Side-chain changes in a minibinder against a Bacillaceae anti-sigma factor antagonist

The site on this Bacillaceae anti-sigma factor antagonist posed a mixed chemical problem. Its helices exposed leucines, isoleucines, a methionine and a phenylalanine, with two serines among them and glutamates and glutamines around them. A binder had to cover the nonpolar surface while leaving the polar groups with partners or access to water. All structures and outcomes described here were predicted by computation, and none was measured.

Target sequence: MIQLSYSISGEHIVIQLSGDLDIESTELIEQELIPMLEKYQSIRLDFEKVLFVDSSGIGILMFLVQTLQEQNKEITICNVTAEVMEVLKLLQIPEILGESIFA

Starting binder, 79 residues: PNFEEFVAELNELLEYARTANPDFEEMKDIFRYASGESLDYMARSGYSEEEKLEYSKELVWIMLQFHQVLRAFYRAKRQ

The binder faced the target with its second and third helices. Each step made one or two changes to the reference, meaning the best binder so far, and these were carried forward only where stated.

Step 1. Versus the reference, phenylalanine 31 to glutamine with glutamate 49 to isoleucine was predicted to bind far worse. Binder Phe31 had rested on target Ile23, while Glu49 only grazed target Gln92. The variant could not be placed reliably, perhaps for want of the ring, though neither change was tested alone.

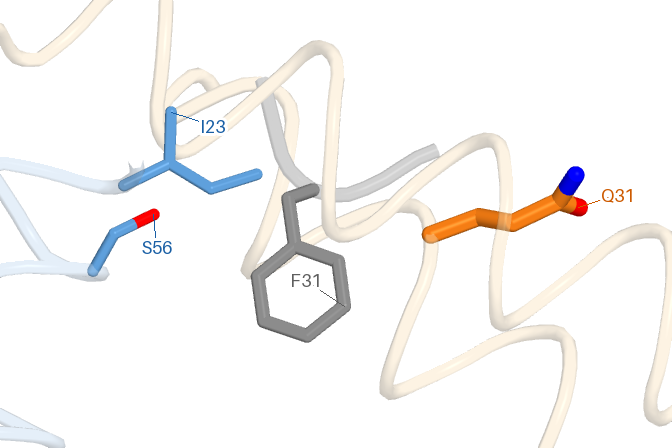
Phenylalanine 31 to glutamine near target Ile23 and Ser56, with the old side chain gray, the new one orange and target residues blue. In every panel, a dashed line is a polar contact in that particular model; the text counts only contacts that most of the models share.

Step 2. With valine 60 to proline, the modelled complex seemed much more loosely bound. Binder Val60 had packed against target Met62 and Ile96, and no dependable arrangement remained. Proline lacks a backbone amide hydrogen and probably disturbed helix 3.

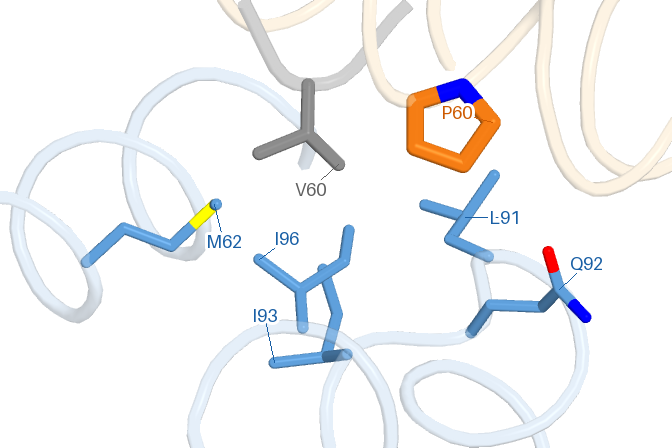
Valine 60 to proline near target Met62, Leu91 and Ile96.

Step 3. Due to serine 56 to aspartate and methionine 63 to lysine, the predicted interaction was severely undermined. Both original residues had touched target Leu91, with the serine also reaching target Gln92 and the methionine target Ser55. The binding geometry became uncertain, plausibly because charges are costly to bury against leucine.

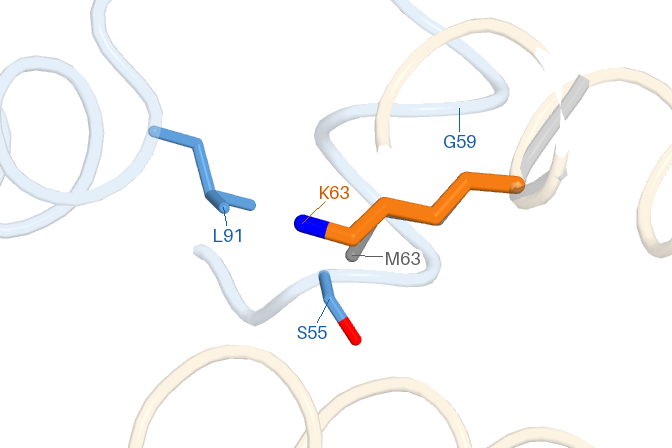
Methionine 63 to lysine near target Ser55, Gly59 and Leu91.

Step 4. Against the reference, alanine 43 to isoleucine with serine 56 to glutamate was computed to bind much worse. The alanine had met target Leu90, and the serine target Leu91 and Gln92. No convincing complex emerged, suggesting that this stretch had little tolerance for the added bulk or charge.

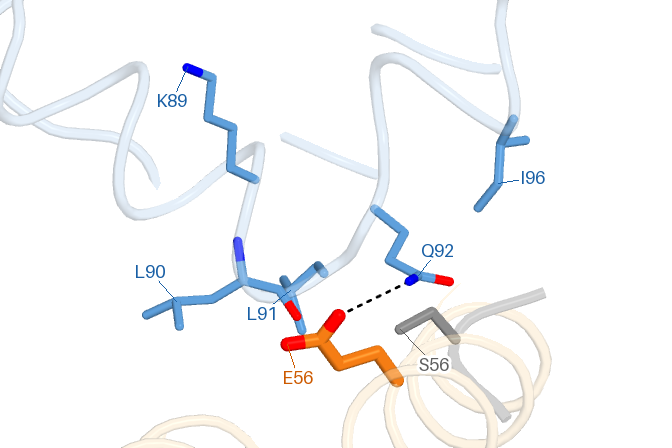
Serine 56 to glutamate near target Leu90, Leu91 and Gln92.

Step 5. With histidine 67 to phenylalanine, the modelled complex seemed far more tightly bound, and this variant became the reference. The new ring on helix 3 kept contact with target Ile60 and Phe63 and exchanged target Gly59 for Thr26. A nonpolar ring probably suited this patch better than an imidazole that needs hydrogen-bond partners. Elsewhere, the backbone of binder Gly36 gained a hydrogen bond to target Ser55, while binder Lys28 lost its salt bridge to target Glu24.

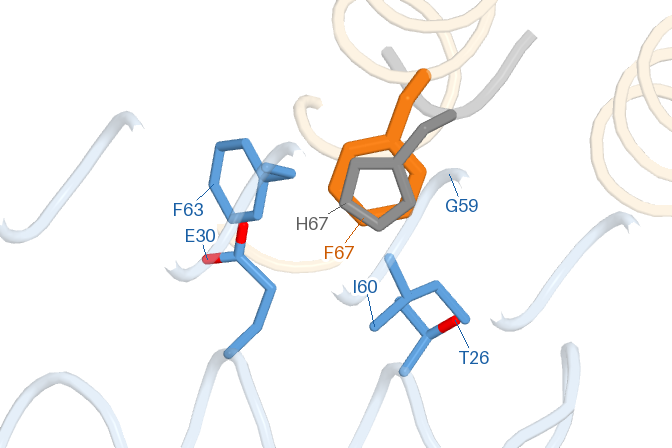
Histidine 67 to phenylalanine near target Thr26, Ile60 and Phe63.

Step 6. Due to valine 60 to alanine, the computed interaction was greatly weakened. The valine's packing on target Met62 and Ile96 gave way to an unresolved interface. Alanine favors helices, so lost nonpolar bulk was the likelier cause.

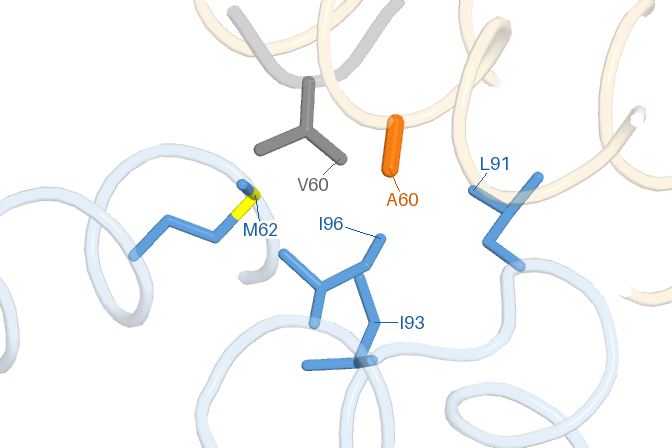
Valine 60 to alanine near target Met62 and Ile96.

Step 7. Versus the reference, serine 35 to leucine with lysine 77 to leucine was predicted to bind far worse. Binder Ser35 had hydrogen-bonded to target Ser55 and Ser56, whereas Leu35 merely lay against target Asp54, Ser55 and Ile58. Binder position 77 lost its salt bridge to target Glu27. The new packing apparently could not repay these polar losses.

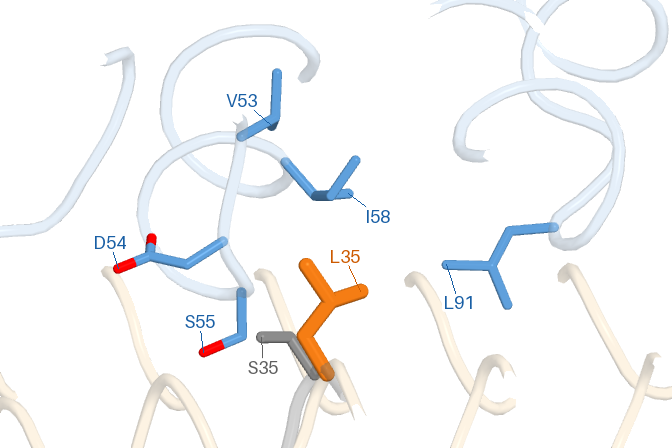
Serine 35 to leucine near target Asp54, Ser55 and Ile58.

Step 8. With leucine 39 to glycine, the predicted complex seemed much looser. Binder Leu39 had covered target Ser55, Leu90 and Leu91, and the variant had no trustworthy placement. Glycine removed that cover and may also have destabilized helix 2.

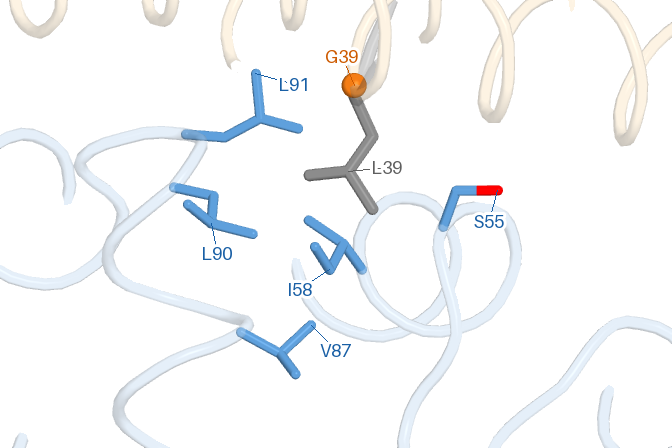
Leucine 39 to glycine near target Ser55, Leu90 and Leu91.

Step 9. Due to serine 35 to lysine and leucine 64 to lysine, the modelled interaction was strongly undermined. Binder Lys35 traded hydrogen bonds with both target serines for one to the backbone of target Val53. Binder Lys64 still touched target Met62 and bonded to target Gln66, but left target Phe63. The new bonds seemed poor substitutes for the old contacts.

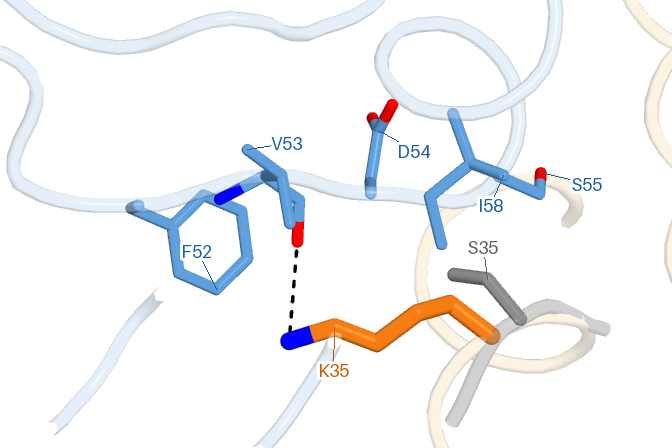
Serine 35 to lysine near target Val53, Asp54 and Ser55.

Step 10. Compared with the reference, phenylalanine 31 to tryptophan with serine 35 to asparagine was expected to bind far worse. The phenylalanine had leaned on target Ile23 and Ser56, beside the serine's hydrogen bonds. No reliable fit was found, possibly because enlarging residues one turn apart crowded the target serines.

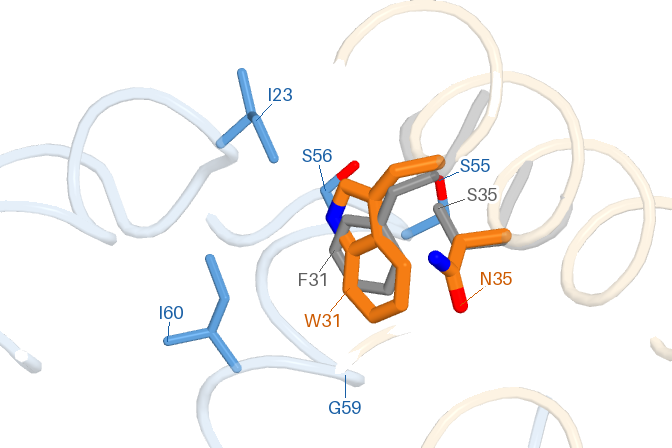
Phenylalanine 31 to tryptophan and serine 35 to asparagine near target Ile23, Ser55 and Ser56.

Step 11. With valine 60 to methionine and leucine 70 to isoleucine, the computed complex seemed far more loosely bound. Binder Met60 kept target Met62 and reached target Leu91 and Ile93 in place of Ile96, while binder Met63 lost target Leu91. Binder position 70 stayed in marginal contact. The longer side chain at 60 may have displaced its neighbor.

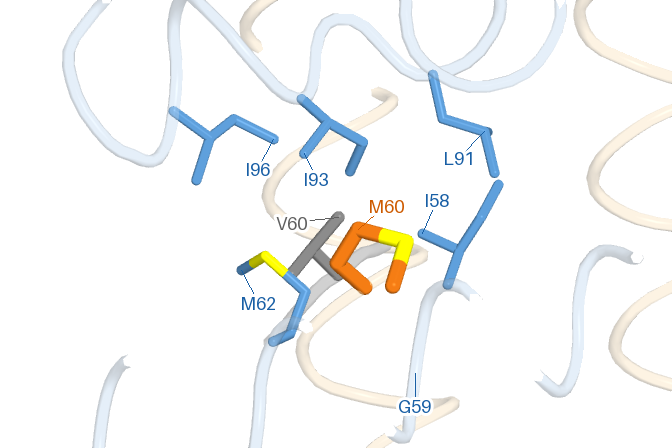
Valine 60 to methionine near target Met62, Leu91, Ile93 and Ile96.

Step 12. Due to phenylalanine 31 to tyrosine and phenylalanine 73 to valine, the predicted interaction was reinforced, and both changes entered the reference. Binder Tyr31 preserved the packing on target Ile23 and Ser56 and added a hydrogen bond to that serine's backbone. Binder position 73 had no lasting target contact either way. The hydroxyl was therefore a plausible contributor, although its effect was not isolated.

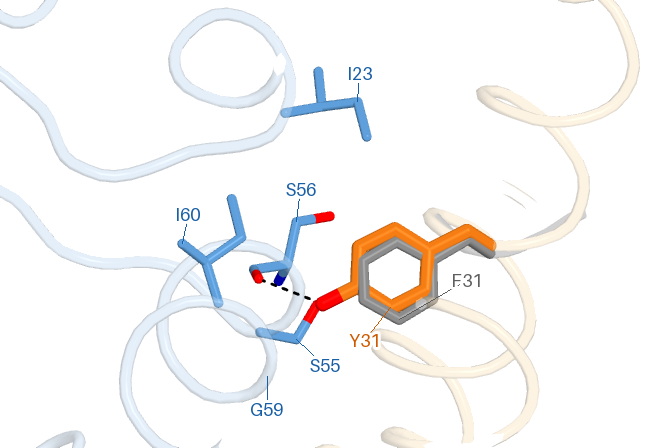
Phenylalanine 31 to tyrosine near target Ile23 and Ser56.

Step 13. Versus the reference, serine 38 to aspartate with arginine 78 to valine was predicted to bind much worse. Binder Arg78 had lain against target Gln31, which valine scarcely reached. Binder Asp38, like the serine, only brushed target Leu91. These small contact differences did not explain so large a drop.

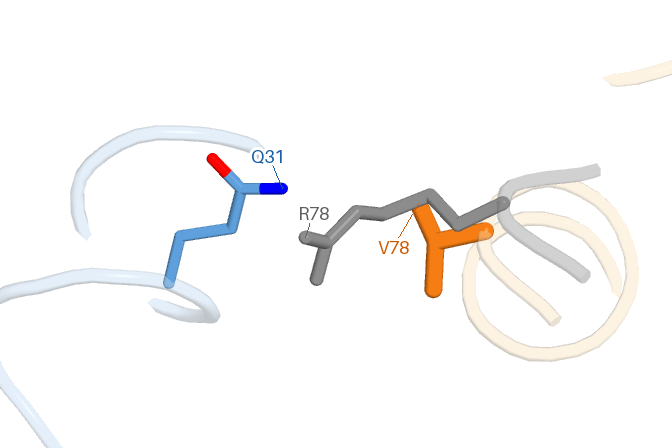
Arginine 78 to valine near target Gln31.

Step 14. With arginine 32 to histidine, the modelled complex seemed far less tightly bound. Binder Arg32 had rested on target Ile23, whereas histidine only skimmed target Asp54, Ser55 and Ser56. Binder Leu64 and Gln68 also lost target Phe63, so arginine's long side chain may have helped seat the whole binder.

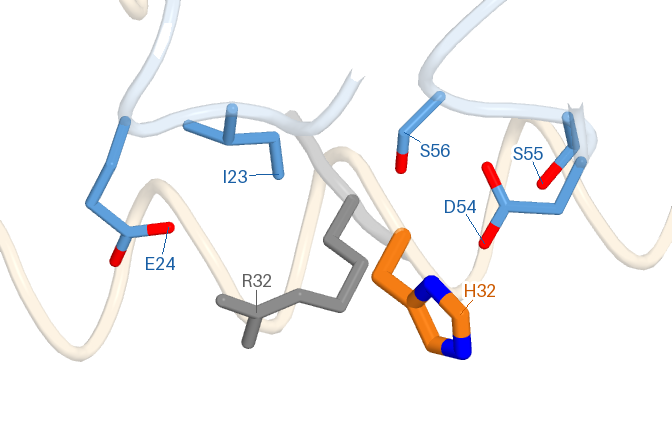
Arginine 32 to histidine near target Ile23, Asp54 and Ser56.

Step 15. Due to arginine 71 to tyrosine, the computed interaction was severely undermined. Binder Arg71 had formed a salt bridge with target Glu30 while lying on target Phe63. The variant's position was uncertain, probably because a neutral ring could not replace the charge pairing.

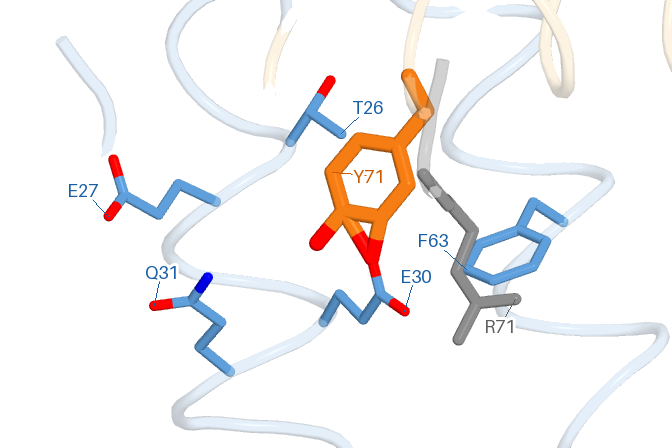
Arginine 71 to tyrosine near target Glu30 and Phe63.

Step 16. Against the reference, lysine 57 to isoleucine with glutamine 68 to valine was predicted to bind far worse. The lysine had touched target Ile96 and the glutamine target Phe63, and no credible docking remained. The beta-branched replacements may have lacked reach or strained helix 3.

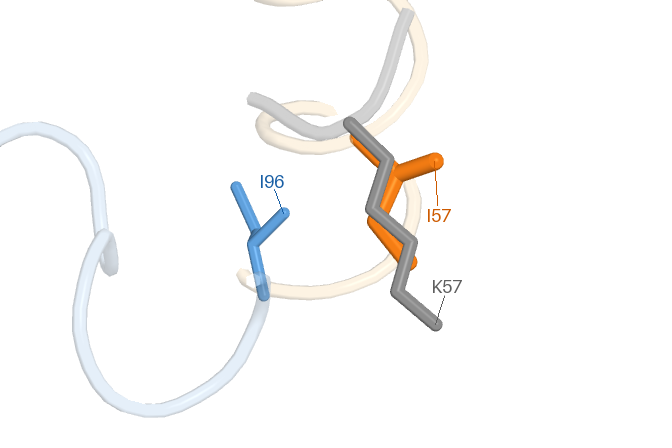
Lysine 57 to isoleucine near target Ile96.

Step 17. With serine 56 to asparagine and leucine 64 to serine, the modelled complex seemed much more loosely bound. Binder Asn56 stayed on target Leu91 and hydrogen-bonded to target Gln92, but binder Ser64 let go of target Met62 and Phe63. Binder Tyr31 also lost its hydrogen bond. Uncovering the nonpolar patch was a likely cost.

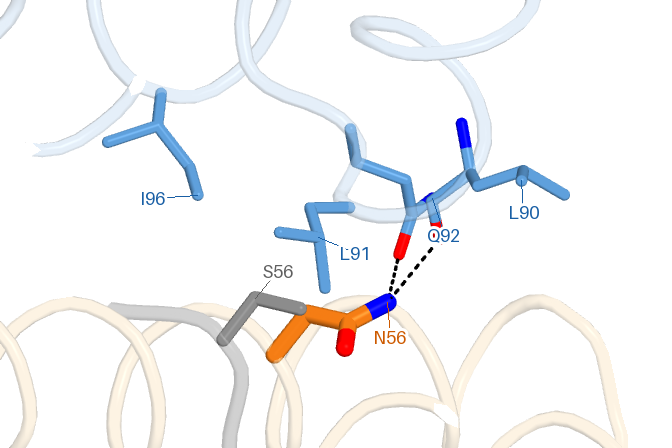
Serine 56 to asparagine near target Leu91 and Gln92.

Step 18. Due to phenylalanine 24 to leucine and phenylalanine 67 to leucine, the predicted interaction was reinforced, and both changes were kept. Binder Leu67 retained target Ile60 and Phe63 but released Thr26, and binder Leu24 lost target Glu27. Meanwhile binder Tyr74 picked up target Thr26, and binder Leu70 target Ile23. The helices may have settled more comfortably, but the mixed gains and losses gave no clear explanation.

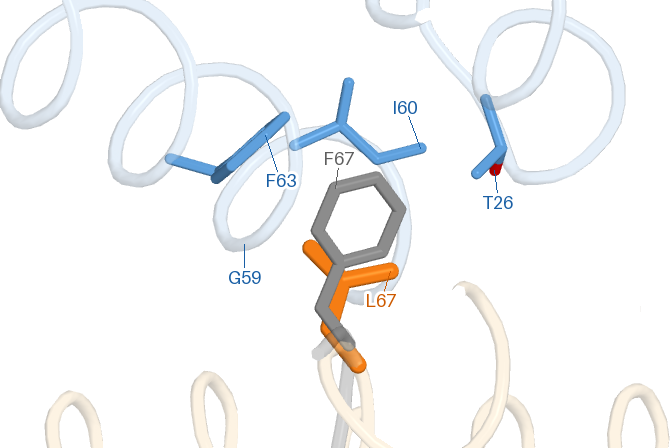
Phenylalanine 67 to leucine near target Thr26, Ile60 and Phe63.

The variant from step 18 ranked best overall. It differed from the start by Leu24, Tyr31, Leu67 and Val73, had a confidently modelled interface, and was predicted to bind far better than the starting binder.

Final sequence: PNFEEFVAELNELLEYARTANPDLEEMKDIYRYASGESLDYMARSGYSEEEKLEYSKELVWIMLQFLQVLRAVYRAKRQ

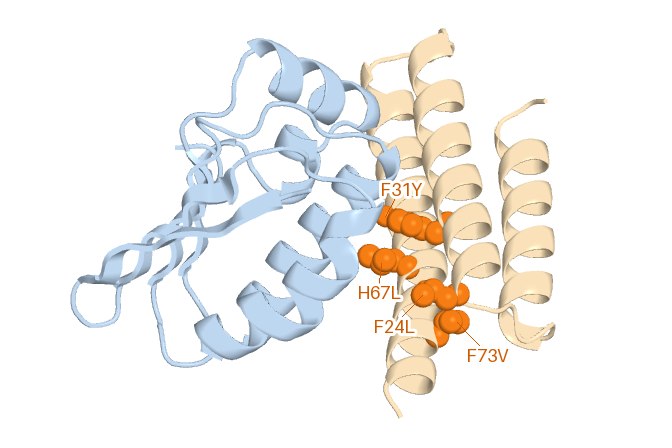
The whole final complex, with the target pale blue, the binder pale orange and side chains that differ from the start as orange spheres.

For this target, the predictions favored a nonpolar binder core: Leu39 against target Leu90 and Leu91, Val60 against target Met62 and Ile96, Met63 against target Ile58 and Leu91, and Leu64 against target Met62 and Phe63. At binder position 67, facing target Ile60 and Phe63, designs with phenylalanine or leucine outranked those with histidine.

Around that core, they favored a small hydrogen-bonding Ser35 and an aromatic Tyr31 facing the target serines, a long Arg32 over target Ile23, and a positive Arg71 beside target Glu30. They disfavored proline or alanine at binder position 60 and glycine at 39. Variants with charged or polar residues at binder positions 63 or 64, or larger ones at 35, 56 or 60, also fared poorly, although that evidence came only from paired changes.